A histidine, exposed on a helix between an arginine and a glutamate, marked the site on this target, an HTH hxlR-type domain-containing protein from Actinomycetes. Beside it lay a patch of methionines edged by more arginines.

Target sequence: MADPDTHDQTADFEHIDDEVCRSFQRSIEIAGRKWSAAVLMASMRGARRFVEYRSRITGISNQLLSQRLGELEGHGLIERVVVPSTPVQISYRPTDKGASLMRVLHPLVEWSVDNDPLNAPPG

Starting antibody Fv: VH: QVQLVQSGAEVKKPGASVKVSCKASGYTSDDQYMHWVRQAPGQGLEWMGRIFPDDGLIKYAPRLQDRVTMTRDTSTSTVYMELSSLRSEDTAVYYCARDERLFSSDMEYWGQGTTVTVSS VL: DVVMTQSPLSLPVTLGQPASISCKSSQSLGENVIFVSLNWFQQRPGQSPRRLIYEISNRASGVPDRFSGSGSGTDFTLKISRVEAEDVGVYYCMQGSLRSSTFGQGTRLEIK

A model of the two together, with the target as the first chain:
């Protein structure tokens, strides 16, 4: 039935774990969409105009890049900036929130280098 | 605007250790790689490894991994490189270098270099 | 690990003439990675290295337009369209990755 089987532990840990888990899941789903991490990494590396993202991200289609930029903008991770010029230029740059997310993800990037069989370190 | 200032020259005997510091100043953050690169007299540049100060994660050059230790102190924006079991061939100028952009490995900013001389 | 091989190792050049430095990697830098981190550095006598070119062909801030980079795969080139006296020094290519960074042996540029 609904008997607690964990009298070894407090309910505080279970409650905190559920809320933390849901928050983590929402955050990881943003970064885990196909190409989203690549678009964010390109932005952190200095891509600004659409063609710069496109040329730096091997294999992404124009349609998918446009979609990912829009989604990341909607989450406040990238901002779209109109640069006054002739013709008008559109720039996509990381926000402080986007830069913060990429710093938080850095250990995962390093873990992936160490643990992906295709990227296994030689030493 | 970013400046890297390294500790002063060192003279060491074979078998000793040396610890070189590199302090970042200006509008800096802990979210960029800091590299150590050395150059023996008349020789080329040799990458020794890098540290990400924010989380302390490190990659060492395989040739040096048994003798080099890198650490950081985020409260002072300082990274350290310690090389142990010194030999005469470790005589070199030791540079720190910092990336400008995350994930670029671009080494945009360089310290002034620290001369380490290993002699009897 | 990726080995970077430069040629020539010594490059005497007449002032005003072009210069070209080759850098070859032991592995393709573009086939299995999303981003290429191939850089060129200049080191004048007695000075710290200075970045000239990043990501194959982008000039760093303050670098004159007589410097250009090109290449793909395993073959990369730094060109100086018109060598000036201030260009004397040693030039290094470097590949950078999250796994490691490696420099070429250096090319010493001298004025004849």
């Amino acid at each position: 039935m609904a008997d607690p089987d964990t009298h070894d532990q407090t309910a505080d840990f279970e409650h905190i774990d559920d809320e933390v888990c849901r928050s983590f899941q929402r955050s990881i789903e943003i970064a885990g969409r196909k190409w989203s991490a690549a678009v964010l990494m390109a932005s952190m590396r200095g891509a600004r105009r659409f063609v710069e993202y496109r040329s730096r991200i091997t294999g992404i289609s124009n349609q998918l890049l446009s979609q990912r930029l829009g989604e990341l903008e909607g989450h406040g991770l990238i901002e779209r900036v109109v640069v006054p010029s002739t013709p008008v230029q559109i720039s996509y740059r990381p926000t402080d929130k986007g830069a913060s997310l990429m710093r938080v993800l850095h250990p995962l990037v390093e873990w992936s280098v160490d643990n992906d069989p295709l990227n296994a370190p030689p030493g | 605007q970013v400046q890297l200032v390294q500790s002063g020259a060192e003279v060491k005997k074979p078998g000793a250790s040396v610890k070189v510091s590199c302090k970042a100043s200006g509008y800096t953050s802990d979210d960029q790689y800091m590299h150590w690169v050395r150059q023996a007299p008349g020789q080329g540049l040799e990458w020794m490894g890098r540290i990400f100060p924010d989380d302390g994660l490190i990659k060492y050059a395989p040739r040096l991994q048994d003798r080099v230790t890198m650490t950081r102190d985020t409260s002072t924006s300082t990274v350290y490189m310690e090389l142990s079991s010194l030999r005469s061939e470790d005589t070199a100028v030791y540079y720190c270098a910092r990336d400008e952009r995350l994930f670029s490995s671009d080494m945009e900013y360089w310290g002034q270099g620290t001369t380490v001389t290993v002699s009897s | 690990d990726v080995v970077m091989t430069q040629s020539p190792l010594s490059l005497p050049v007449t002032l005003g003439q072009p210069a070209s430095i080759s850098c070859k990697s032991s592995q393709s830098l573009g086939e299995n990675v999303i981003f290429v981190s191939l850089n060129w550095f200049q080191q004048r006598p007695g000075q710290s290295p200075r970045r000239l070119i990043y990501e194959i062909s982008n000039r760093a801030s303050g670098v004159p337009d007589r410097f250009s980079g090109s290449g793909s795969g395993t073959d990369f080139t730094l060109k100086i369209s018109r060598v000036e006296a201030e260009d004397v020094g040693v030039y290094y290519c470097m590949q950078g990755s999250l796994r490691s960074s490696t420099f070429g042996q250096g090319t010493r540029l001298e004025i004849k």

HC and LC denote the antibody's heavy and light chains, with residues numbered sequentially along each chain. All structures and changes in binding described here were computed, not measured.

The first design was HC D31->S + HC D54->K. HC D31 had formed a salt bridge with target R103, which HC D54 only grazed. The predicted verdict was strongly destabilizing for binding. Neither new side chain could be placed reliably. Removing acids and adding a lysine near an arginine probably spoiled the charge match, though the mutations were not tested separately.

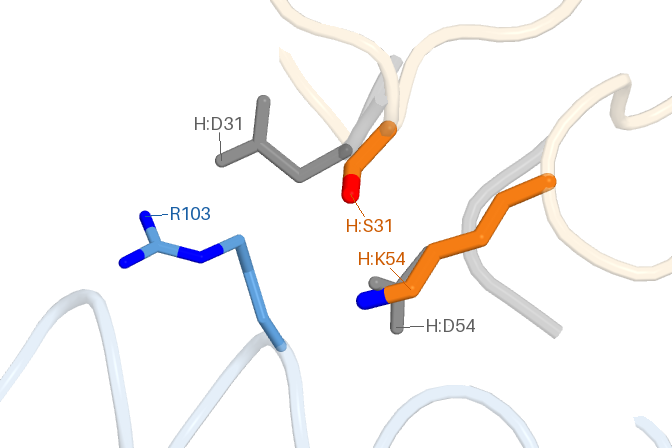
HC D31->S + HC D54->K beside target R103, with old side chains in gray, new ones in orange and target residues in blue. These views use one predicted model apiece and draw its polar contacts as dashes; a bond that most other predictions lack is treated as absent in the text.

Next came HC F103->D + LC E55->S. The phenylalanine had rested against target M41, R45, M102, H106 and V109, while the glutamate paired with target R45 and R56. Predicted affinity fell steeply, and no dependable binding geometry emerged. Placing a charge among methionines, giving up the salt bridges, or both could have been responsible.

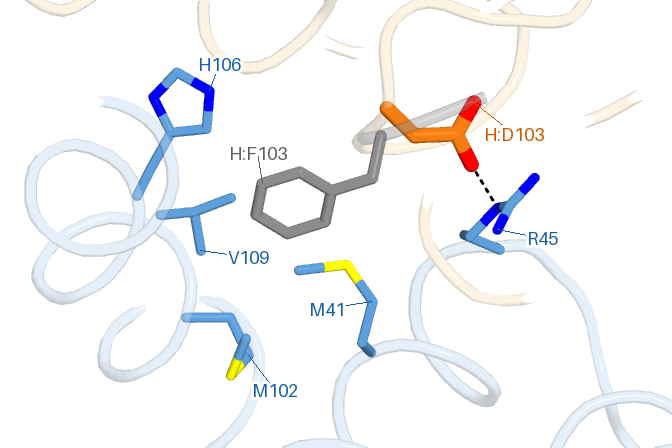
HC F103->D among target M41, R45, M102, H106 and V109.

LC F35->H replaced a ring that lay against target M41, A42, R45, R56 and I57. Relative to the running best, still the starting antibody, it strengthened the modelled association and was carried forward. The histidine leaned on target R56 and hydrogen-bonded to target T58 and the backbone of S55, while its own backbone bonded to target R45 and R56. A polar ring may have suited this arginine-rich edge better.

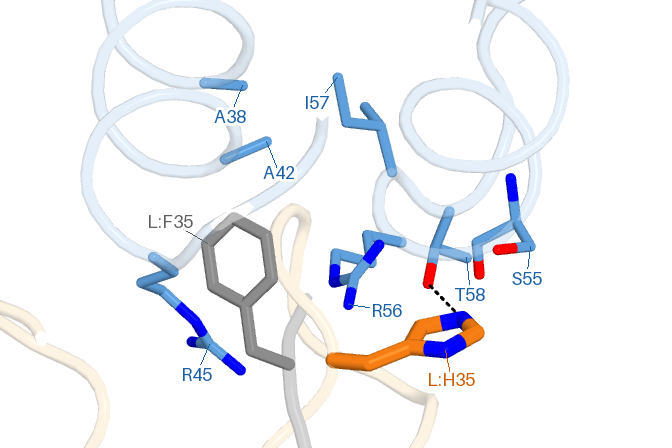
LC F35->H with target A38, A42, R45, S55, R56, I57 and T58.

HC D31->Y + HC R50->H altered the salt-bridge partners of target R103 and E110, respectively. For predicted binding, the pair was very harmful. The resulting complex was too uncertain to read contacts from. Lost charge pairing was a plausible cause, but this design could not show which mutation mattered more.

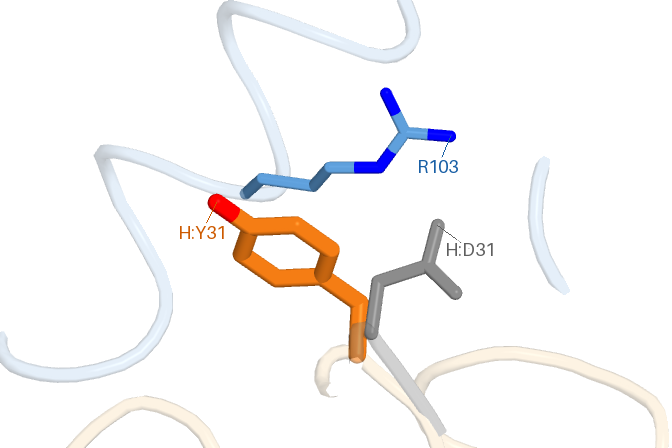
HC D31->Y next to target R103.

HC F103->I changed the ring that now touched target M41, R45, M102 and V109. Computed binding came out weaker than for the running best. Isoleucine met target M41 and H106 and made a backbone hydrogen bond to target R45, but missed target M102 and V109. Hydrophobicity alone was apparently insufficient without the ring's reach.

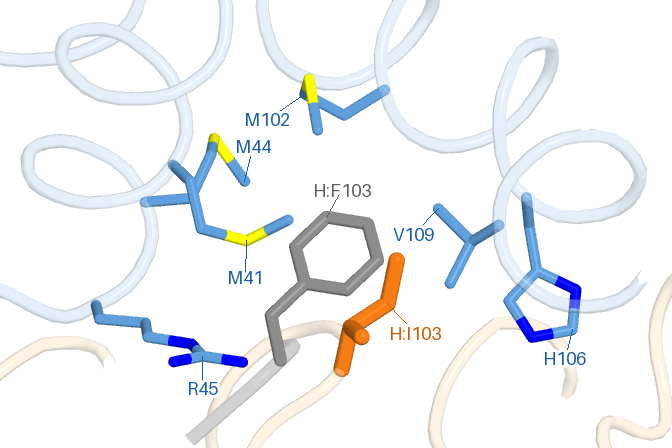
HC F103->I with target M41, M44, R45, M102, H106 and V109.

HC D55->R reversed the charge of a residue hydrogen-bonded to target H106. Under this variant, the interaction was predicted to be disfavoured. The arginine lay on target P107 instead, and HC L57 lost its hold on target H106 and P107. The longer side chain probably disturbed its neighbour as well as sacrificing the hydrogen bond.

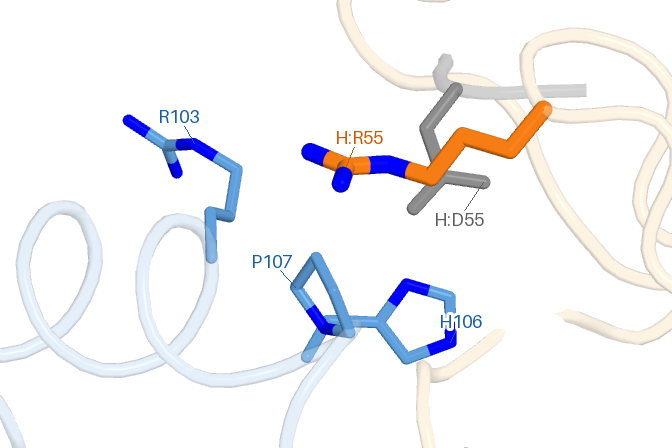
HC D55->R near target R103, H106 and P107.

HC Y33->F removed just the hydroxyl from a tyrosine that hydrogen-bonded to target H106 and E110. The mutation was computed to be highly destabilizing for binding. The ring still touched target H106, but those hydrogen bonds were gone, suggesting that much of this tyrosine's value lay in its polar tip.

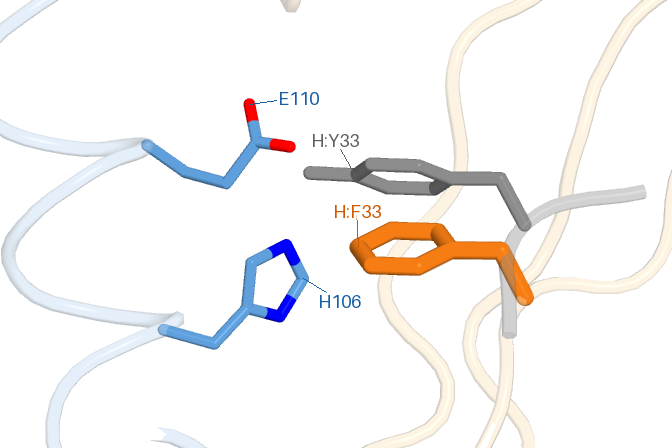
HC Y33->F beside target H106 and E110.

LC S37->Y enlarged a residue that had only brushed target R45. Predicted affinity was roughly preserved, and the running best stayed. The tyrosine pressed against target R45 and hydrogen-bonded to target R56, while HC S104 lost contact with the former. The gains and the loss may have cancelled.

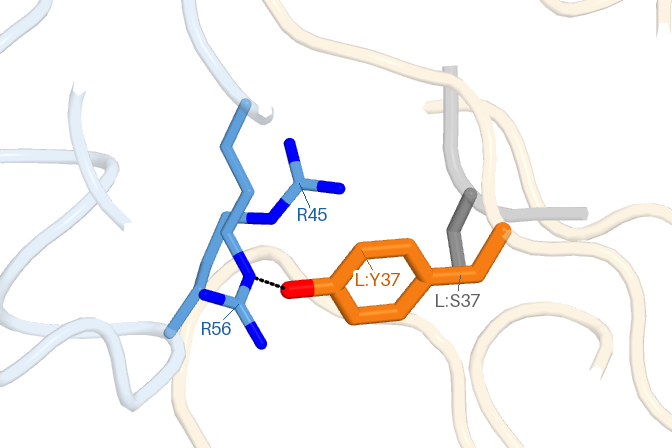
LC S37->Y with target R45 and R56.

HC D54->Y + HC L102->Q changed an aspartate with no lasting contact and a leucine that touched target M44. Together they strengthened the predicted association, and both entered the running best. The tyrosine settled against target R103, and the glutamine still met target M44, although HC Y33 lost its bond to target E110. An aromatic face on an arginine was a plausible source of the gain, but neither mutation was tested alone.

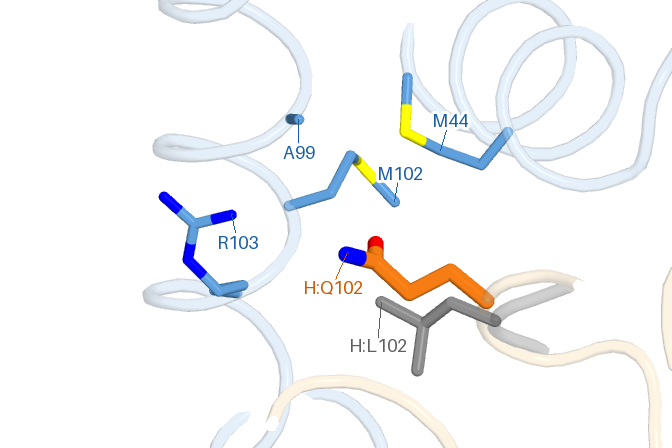
HC L102->Q among target M44, A99, M102 and R103.

LC V33->R replaced a valine whose backbone hydrogen-bonded to target R45. For modelled binding, this was largely inconsequential, and it was not kept. The new arginine lay against target R56, where like charges may have offset any benefit from the contact.

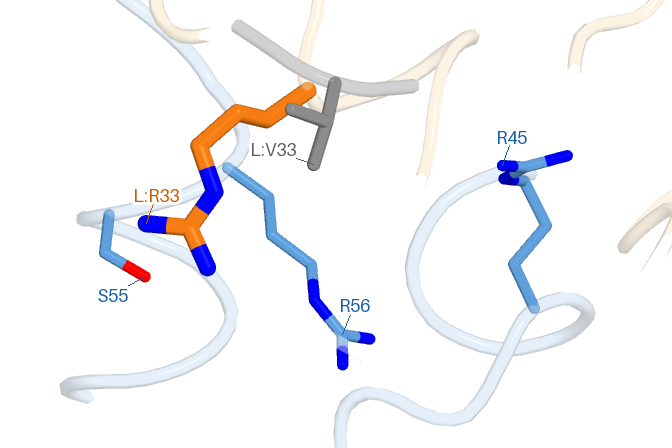
LC V33->R near target R45, S55 and R56.

LC I34->Y changed a residue that touched target A38 and M41 and bonded through its backbone to target R45. Predicted binding came out about equal to the running best, so isoleucine remained. The tyrosine met target S112, V113 and N119 instead, apparently trading one patch for another of similar worth.

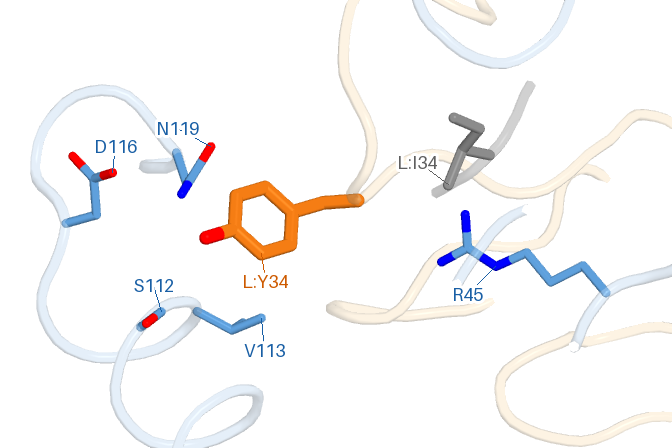
LC I34->Y with target R45, S112, V113, D116 and N119, the old binder overlaid on the new pose.

HC Y54->W + LC I34->Y combined that same light-chain mutation with a larger ring at the position touching target R103. The interaction was expected to be essentially unaffected, and neither mutation was retained. Tryptophan still lay on target R103, while the tyrosine touched and hydrogen-bonded to target N119. Either aromatic seemed adequate at HC position 54.

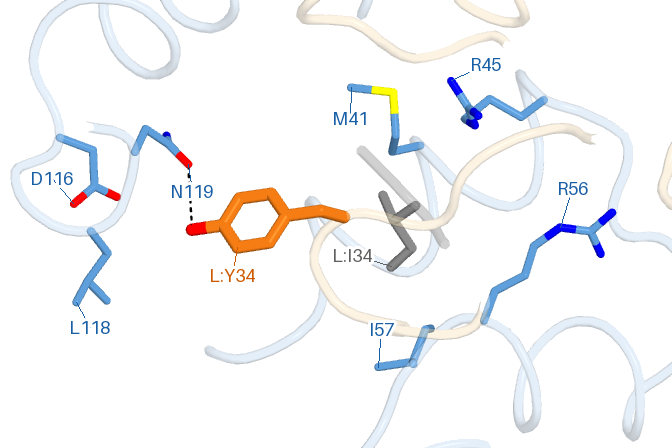
LC I34->Y with target M41, R45, R56, I57, D116, L118 and N119.

HC Q102->M exchanged the glutamine resting on target M44 for a nonpolar side chain of similar length. The predicted verdict was stabilizing for binding, and this became the running best. The methionine kept target M44 and also reached target M102 and R103. Its flexible, greasy chain probably fitted this surface better than an amide could.

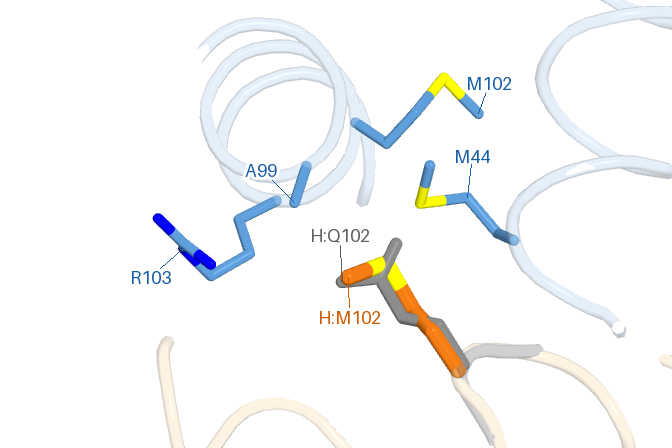
HC Q102->M among target M44, A99, M102 and R103.

HC R50->S removed a salt bridge to target E110. Computed affinity held about level, and the mutation was not carried forward. Serine found no stable partner, and HC K59 lost its bridges to target E110 and D114, but HC Y33 regained its hydrogen bond to target E110, perhaps compensating. This hinted that HC D31->Y had been the costlier half of the earlier pair, although both the substitution and the background differed.

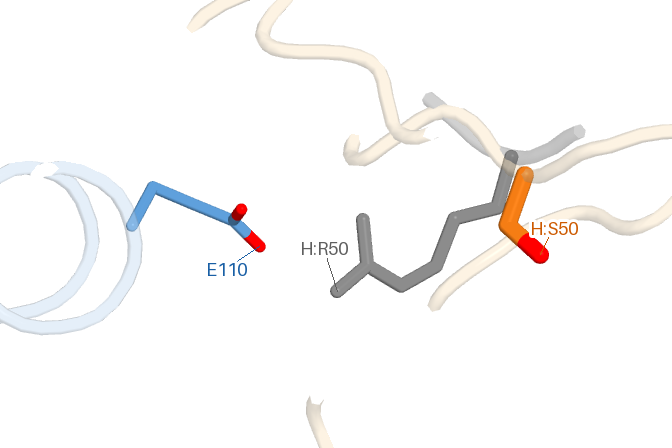
HC R50->S beside target E110.

HC F52->N + HC M102->W changed a ring lying on target H106 and the methionine touching target M44, M102 and R103. Relative to the running best, the pair greatly weakened the predicted association. Asparagine still touched target H106 and added a hydrogen bond. Tryptophan kept both target methionines and gained a backbone bond to target R45, but lost target R103, and neighbouring HC R101 shifted its contacts. Crowding or loss of the phenyl ring may have contributed, though the contacts did not explain so large a drop.

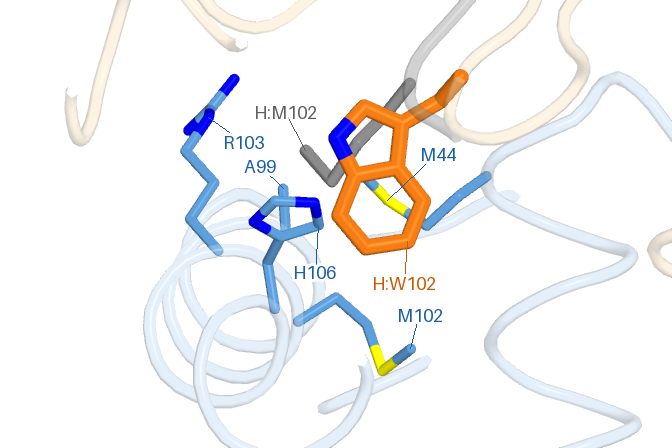
HC M102->W with target M44, A99, M102, R103 and H106.

HC M102->E put an acid in place of the same methionine, which spanned target M44, M102 and R103. For predicted binding, this was harmful. Glutamate touched only target M44, as glutamine had, and formed no salt bridge with target R103. The position seemed to reward nonpolar reach more than an opposite charge.

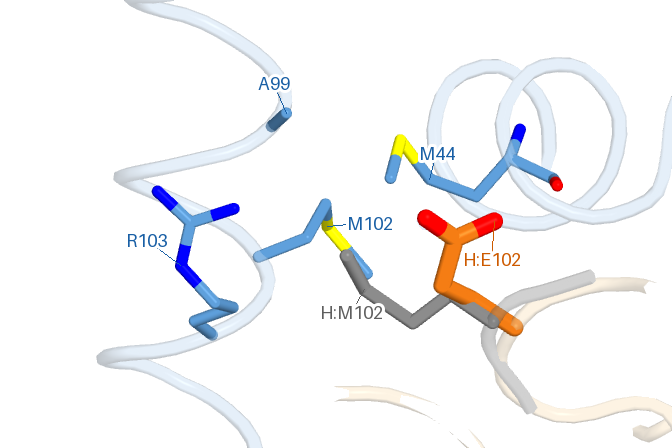
HC M102->E among target M44, A99, M102 and R103.

The best design overall carried LC F35->H + HC D54->Y + HC L102->M, the methionine having arrived by way of glutamine. It was predicted to bind far better than the starting antibody, with a confidently modelled interface.

Final sequence: VH: QVQLVQSGAEVKKPGASVKVSCKASGYTSDDQYMHWVRQAPGQGLEWMGRIFPYDGLIKYAPRLQDRVTMTRDTSTSTVYMELSSLRSEDTAVYYCARDERMFSSDMEYWGQGTTVTVSS VL: DVVMTQSPLSLPVTLGQPASISCKSSQSLGENVIHVSLNWFQQRPGQSPRRLIYEISNRASGVPDRFSGSGSGTDFTLKISRVEAEDVGVYYCMQGSLRSSTFGQGTRLEIK

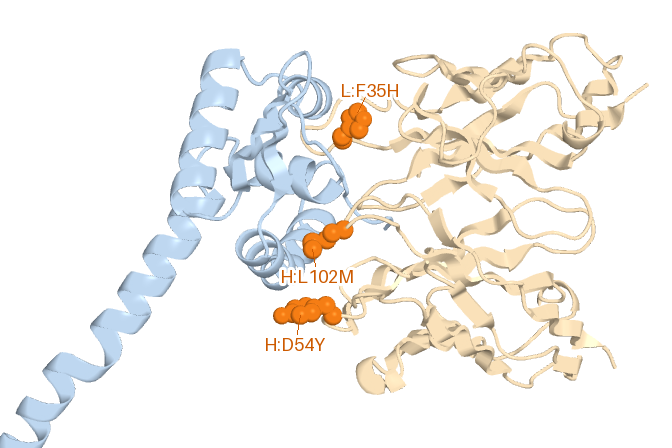
The whole final complex, with the target in pale blue, the binder in pale orange and side chains that differ from the start as orange spheres.

Taken together, the predictions favoured a binder that surrounded target H106 with hydrogen-bonding partners, a tyrosine at HC 33 and an aspartate at HC 55, with HC F52 alongside. At target R103 they favoured an acid at HC 31 and an aromatic ring at HC 54, though that evidence came from paired mutations. The target's methionine patch was best served by phenylalanine at HC 103 and a flexible methionine at HC 102. Near target R45 and R56, histidine was preferred to phenylalanine at LC 35, although only its backbone bond to target R45 persisted in the final model, and LC E55 supplied a countercharge.

The substitutions tried at LC 33, 34 and 37, and serine at HC 50, made little predicted difference. The models argued against removing the hydroxyl of HC Y33, reversing the charge at HC 55, shrinking HC F103 or placing an acid against the methionines. Less certainly, they also disfavoured adding positive charge near target R103 or bulk at HC 102.